Substitutions in a minibinder directed at a bacterial four-helix bundle protein

The starting design is an 81-residue minibinder that rests its third and fourth helices against a helical face of the target, a bacterial four-helix bundle protein. All structures and binding effects described here are model predictions, not experimental findings.

Target sequence: MKGFRGLKVWQEGKELAVEIYKITQKGAFYRDFSLKDQIRRSGVSFPSNIAEGDERETNREAVRFFYMAKGSLAELQTQLEIAFEIGYIDEATFRQLDEKCASLGKKLGSLIKYRSKGNGRKERGNG

Starting design: MLPPSRLRALQRRVRARVRREGGDARALRAVDRLFRRLARGEPPALAYAAVARSEENGEPLDPQTKDWILDAAQEVDELLQ

Predicted complex (target, then binder):
Amino acid sequence: MKGFRGLKVWQEGKELAVEIYKITQKGAFYRDFSLKDQIRRSGVSFPSNIAEGDERETNREAVRFFYMAKGSLAELQTQLEIAFEIGYIDEATFRQLDEKCASLGKKLGSLIKYRSKGNGRKERGNG
Amino acid sequence: MLPPSRLRALQRRVRARVRREGGDARALRAVDRLFRRLARGEPPALAYAAVARSEENGEPLDPQTKDWILDAAQEVDELLQ
Repeated sequence: MKGFRGLKVWQEGKELAVEIYKITQKGAFYRDFSLKDQIRRSGVSFPSNIAEGDERETNREAVRFFYMAKGSLAELQTQLEIAFEIGYIDEATFRQLDEKCASLGKKLGSLIKYRSKGNGRKERGNG
Repeated sequence: MLPPSRLRALQRRVRARVRREGGDARALRAVDRLFRRLARGEPPALAYAAVARSEENGEPLDPQTKDWILDAAQEVDELLQ
């Protein structure tokens, strides 16, 4: 795959956003428009910021977007824990999604470190 | 969580850098907002995102200010690992 679609962290982040839509489509979660909208926004923002960062010409610009994605992931994790504690999702669903968020956080952290050292965009970061 | 004295020392260093590089009072306030969030224990990426999205007098932060607070948030992230 070419561009950001070839990044595993983007692919898995997009899949996570789809899962967020599925779990918010039913029951009490669906009827809580405020939390539903917030968690969907956080879920979509994560892969969106990764895609935008990967399209930037300089490493500094890319890292800025990747760090925004890291913030969106923290928001998503918070919202998932709230959803679990108020009974909108069961413990198995929460643990599975929380573990996926932790895994994505590690992958994104590695990407941020790689790009912060000037790797991968050095030739283009000069333009 | 970093000790409060270490966060204050880092904040002073970041503020000095901002002034050396031509930042104004608006940039310094953004740094101070970041460090208030960090002092409360917010994860650095969440603190960064909150400040980077914020507006002052209806104006978004300029890119250079976002870079200063990004660098500061990343440094705290590194120290926490």

On binder helix 3, A45, L46, Y48, A49 and R53 cover target Y67, M68, K70 and E75, with R53 forming a salt bridge to E75. On helix 4, binder L70, A73 and Q74 gather around target Y67, while the acidic D67, D71 and D77 pair with target R60, R64 and K70. Each step alters the working design, the best found up to that point, and is compared with it.

The first step is L46->F + E78->D, which is predicted to be a neutral change. Binder L46 lies against target E75, whereas the phenylalanine only grazes target G71. Binder E78 has just a glancing contact with target K113, and the shorter aspartate has no lasting partner. Neither original contact appears essential, and the working design stays as it is.

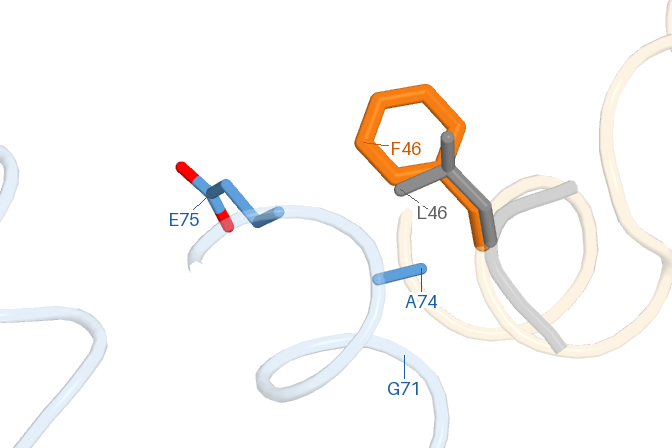
Binder L46->F beside target G71, A74 and E75, with the old side chain in gray, the new one in orange and target residues in blue. These views use one predicted model apiece and draw its polar contacts as dashes; the discussion ignores those that don't recur across predictions.

Should K66->A + L70->F be made, recognition of the target is expected to deteriorate. In helix 4, binder K66 brushes target R64, and L70 sits against target R64 and Y67. The variant cannot be placed reliably on the target, so its contacts are unknown. A rigid ring may crowd the leucine's site, although the loss of the lysine could also contribute.

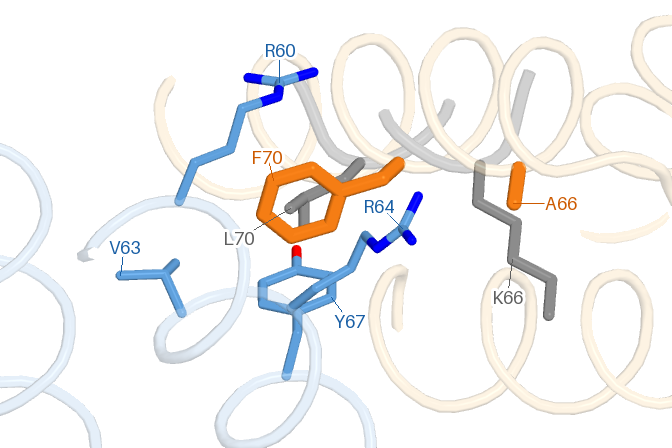
Binder L70->F and K66->A with target R60, V63, R64 and Y67.

R53->H + D67->W is predicted to destabilize the complex. Binder R53 pairs with target E75, and binder D67 with target R60 and R64. No dependable binding mode emerges for the variant. Histidine is shorter than arginine and mostly uncharged, and tryptophan is bulky and neutral, so lost charge pairing on both helices is a plausible cause.

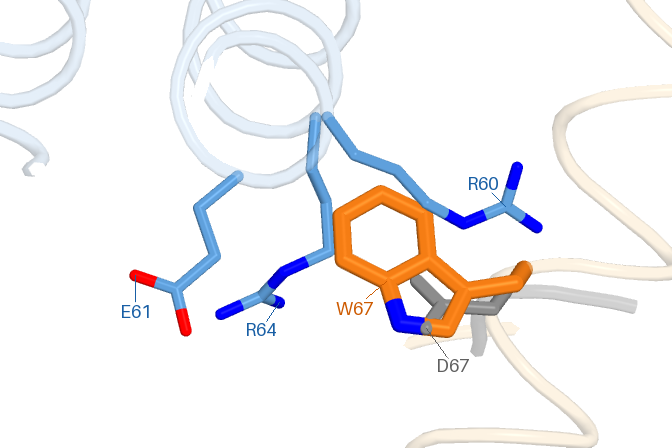
Binder D67->W with target R60, E61 and R64.

For L46->E + Y48->L, we would expect binding to be far weaker than the working design's. Binder Y48 lies across target Y67 and M68, a surface that leucine would probably cover less well. Glutamate at binder position 46 would also bring a negative charge toward target E75. The variant's placement is uncertain, leaving both explanations open.

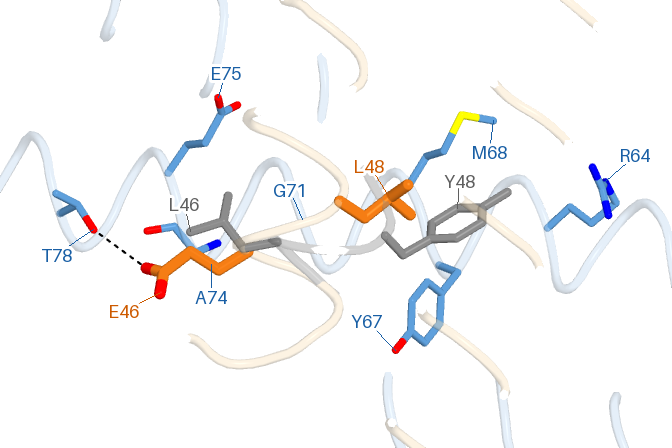
Binder L46->E and Y48->L with target residues including Y67, M68 and E75.

With L46->K + Y48->L, the design is likely a far poorer binder than the working design. Again there is no trustworthy model of the complex. Lysine should suit target E75 better than glutamate does, yet the result is similar. Suspicion therefore falls on the shared loss of binder Y48, although position 46 may simply tolerate neither charge.

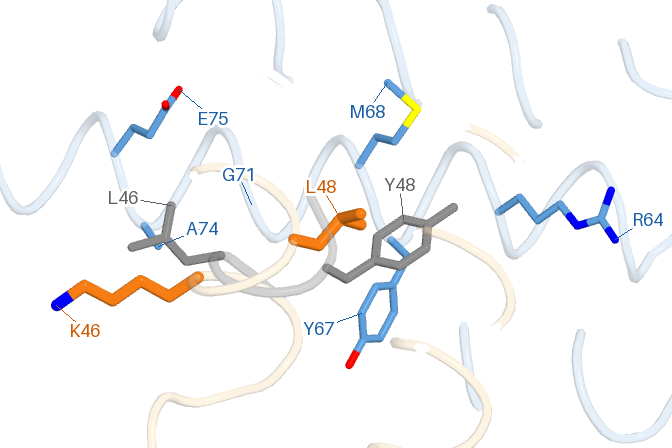
Binder L46->K and Y48->L with target residues including Y67, M68 and E75.

L70->V + E78->M amounts to a neutral change in the predictions. The smaller valine keeps its contact with target Y67 but no longer reaches target R64, and the methionine finds no stable partner. Binder A73 also loses its packing and backbone hydrogen bond with target Y67. The contacts do not explain why these losses cost so little, and neither substitution is kept.

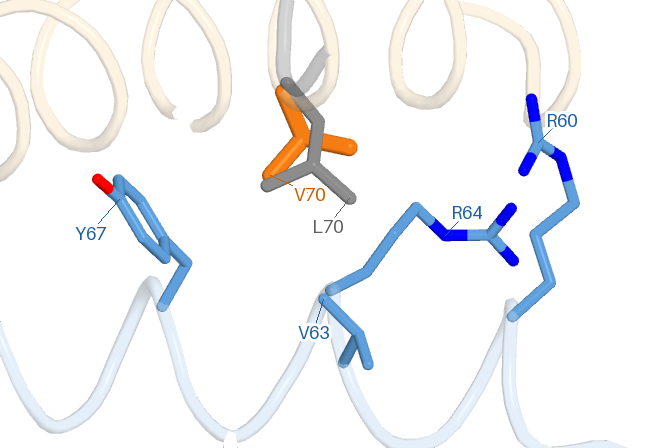
Binder L70->V with target R60, V63, R64 and Y67.

If P63->D + Q74->M is introduced, recognition of the target is predicted to improve greatly. Binder P63 only skims target R64, whereas the aspartate lies against it and forms a salt bridge, despite the like charge of target E61 nearby. Binder Q74 touches target Y67, and the methionine extends that contact to target V63, offering a nonpolar chain to a nonpolar surface. Either substitution could account for the gain, and both enter the working design.

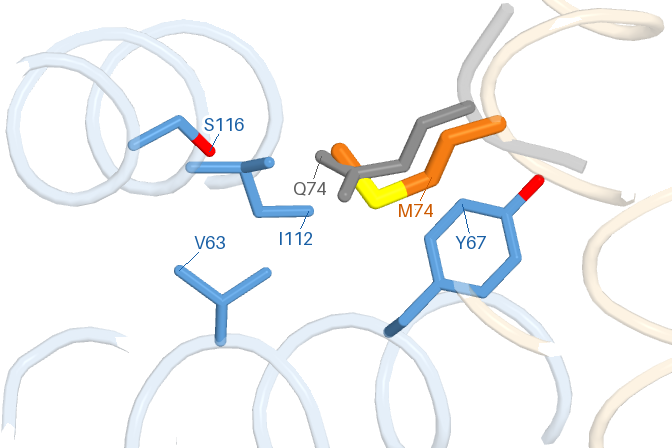
Binder Q74->M with target V63, Y67, I112 and S116.

In the model, A49->M + K66->L stabilizes the complex. On helix 3, binder A49 reaches only target M68, but methionine stretches along target M68, G71, S72 and E75. Glycine has no side chain, which probably leaves room there for a long, flexible neighbour. At binder position 66, leucine rests on target R64 as the lysine does by this stage, but without a repelling positive charge. Their contributions cannot be separated, and both are carried forward.

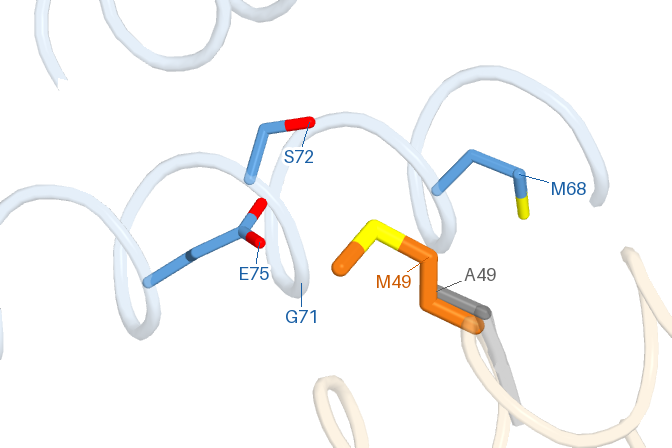
Binder A49->M with target M68, G71, S72 and E75.

For A45->K + L46->Y, the expectation is much weaker binding than the working design's. Binder A45 fits against target Y67 and K70, and L46 now lies on target A74 and E75. The variant has no well-defined position on the target. A lysine at 45 would put bulk and positive charge beside target K70, though this step alone cannot exclude an effect of the tyrosine.

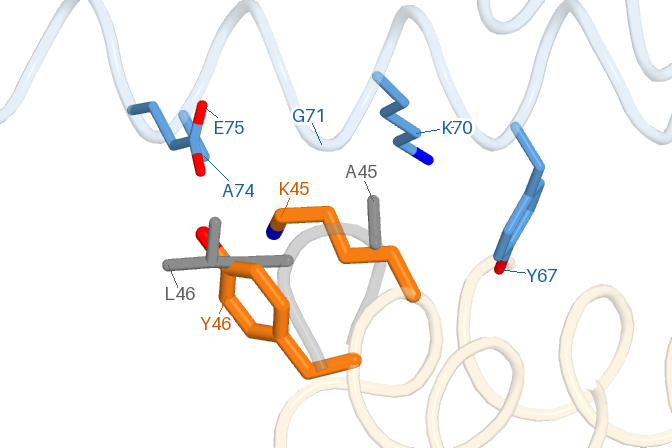
Binder A45->K and L46->Y with target Y67, K70, G71, A74 and E75.

R53->M + D63->Q likely gives a poorer binder than the working design. Binder R53 at this stage shows only packing against target M68, which methionine preserves. The glutamine, however, gives up the salt bridge from binder D63 to target R64 and scarcely meets that arginine. This is the clearest loss, and it suggests that the acid is useful even with target E61 close by.

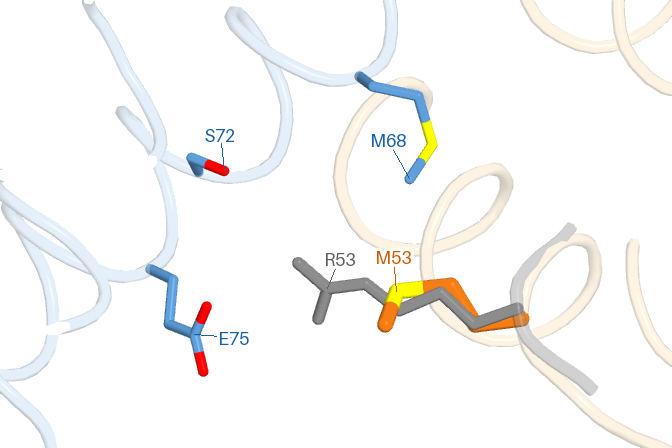
Binder R53->M with target M68, S72 and E75.

P43->A + A45->V is predicted to be a large setback. Binder P43, in the loop before helix 3, has no persistent target contact, while A45 sits against target Y67 and K70. The variant cannot be positioned with confidence. As both valine and lysine at 45 accompany large predicted losses, the site may only have room for a small residue, although removing the proline could also loosen the loop.

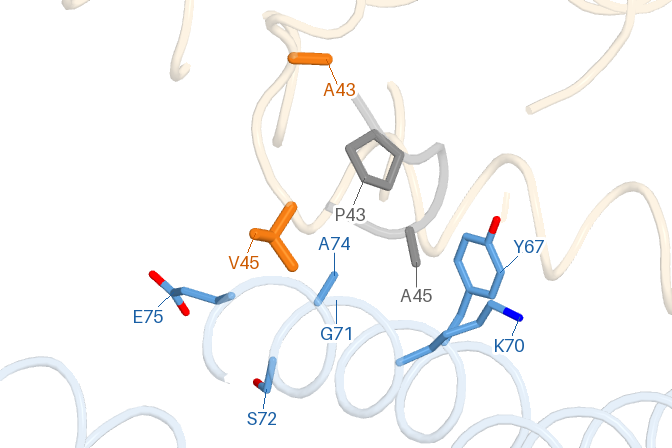
Binder A45->V and P43->A, with the variant laid onto the earlier design's pose, near target residues including Y67, K70 and A74.

Should P44->D + R53->E be made, modelled recognition of the target deteriorates. Where binder P44 only brushes target Y67, the aspartate packs and hydrogen bonds with it and pairs with target K70. Binder Q81 also gains a hydrogen bond to target K113. Binder E53 still touches target M68, but binder L46 loses target E75, M49 loses target S72, and A73 loses its backbone hydrogen bond to target Y67. An acid near target E75 may displace helix 3, outweighing the new bonds.

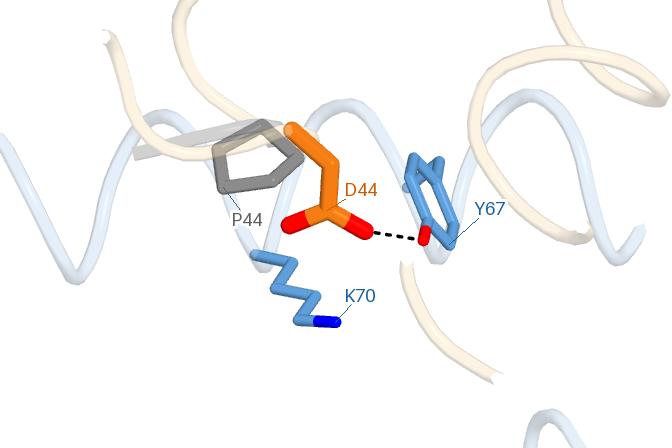
Binder P44->D with target Y67 and K70.

D63->H + D71->Y is expected to destabilize the complex severely. The histidine still lies against target R64 but lacks the aspartate's salt bridge. Binder D71 pairs with target R60, whereas the tyrosine holds no consistent contact. The target's arginines appear to need opposite charge from helix 4, for which aromatic bulk is no replacement.

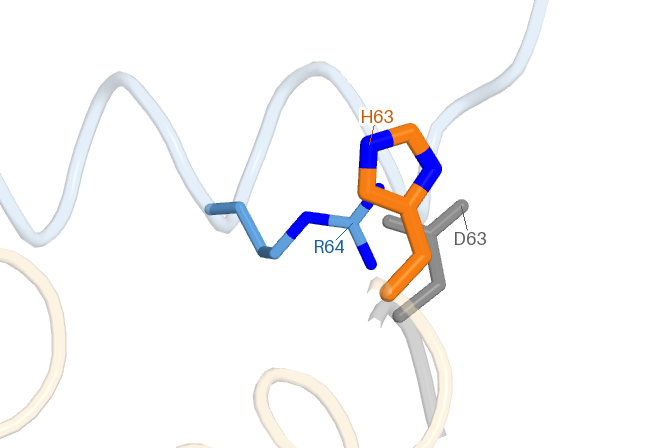
Binder D63->H with target R64.

For L66->H + A73->D, we would expect binding to fall far below the working design's. Binder L66 rests on target R64, and A73 lies against target Y67, hydrogen bonding to it through the backbone. No convincing complex is obtained for the variant. Burying an aspartate beside the tyrosine ring would be costly, and histidine may be a poorer partner than leucine for the arginine.

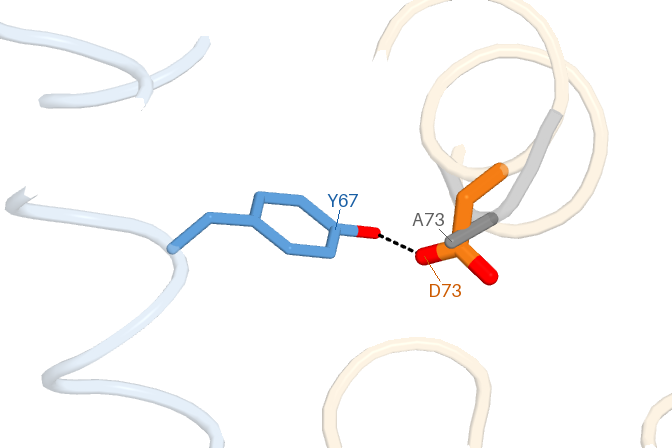
Binder A73->D with target Y67.

L46->Y + D77->E likely makes a better binder than the working design. The tyrosine keeps the leucine's contact with target E75, while target A74 is now met by binder P43 instead. Glutamate retains the hydrogen bond to target Y67 and the salt bridge to target K70, and its extra methylene plausibly supplies the new packing against Y67. Both substitutions are adopted, with the credit undivided. Since tyrosine is tolerated here, the earlier result for A45->K + L46->Y probably owes more to the lysine.

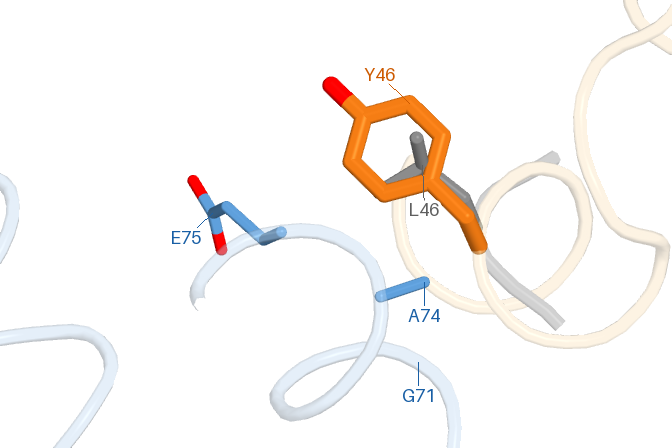
Binder L46->Y with target G71, A74 and E75.

The prediction for R6->E + S54->D is a neutral change. Binder position 6 lies in helix 1 and position 54 in the loop after helix 3, and neither engages the target before or after. Binder P43 loses its contact with target A74, at little apparent cost. Added negative charge seems not to help without a partner, and the working design is retained.

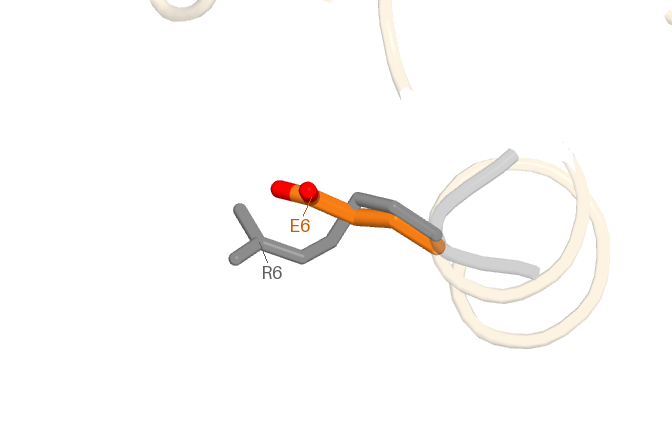
Binder R6->E, with no target residue near enough to be drawn.

With R53->A + A73->I, recognition of the target is expected to deteriorate. In the working design, binder R53 again forms a salt bridge with target E75, whereas alanine merely grazes target M68, and binder M49 also loses E75. Isoleucine still packs against target Y67, but the backbone hydrogen bond disappears, perhaps because the branched side chain holds the helix further off. Either substitution could be responsible, and neither is kept.

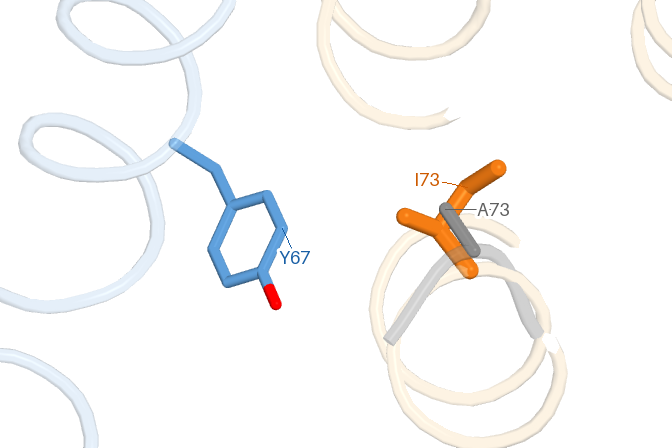
Binder A73->I with target Y67.

The best design overall carries L46->Y + A49->M + P63->D + K66->L + Q74->M + D77->E. It is predicted to bind far better than the starting design, and its interface is modelled with confidence.

Final design: MLPPSRLRALQRRVRARVRREGGDARALRAVDRLFRRLARGEPPAYAYMAVARSEENGEPLDDQTLDWILDAAMEVEELLQ

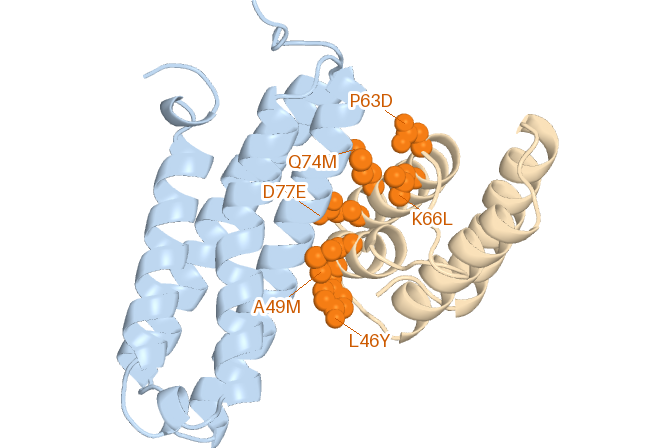
The whole final complex, with the target in pale blue, the binder in pale orange and the side chains that differ from the start as orange spheres.

Because every step changes two residues, preferences at single positions remain inferences. The predictions favor a binder that closely surrounds target Y67, with alanines at binder positions 45 and 73, tyrosine at 48, an aliphatic residue at 70, methionine at 74, and a glutamate at 77 that also reaches target K70. Along the stretch from target M68 to E75, they favor methionine at binder position 49, arginine at 53 and an uncharged residue such as tyrosine at 46. Target R60 and R64 are best met by acids at binder positions 63, 67 and 71, with leucine alongside at 66. The changes to avoid, on this computed evidence, are enlarging or charging binder positions 45 and 73, putting a ring at 70, replacing Y48 or R53, and neutralizing the acids that face the target's arginines. Binder positions 6, 54 and 78 seem to offer little either way.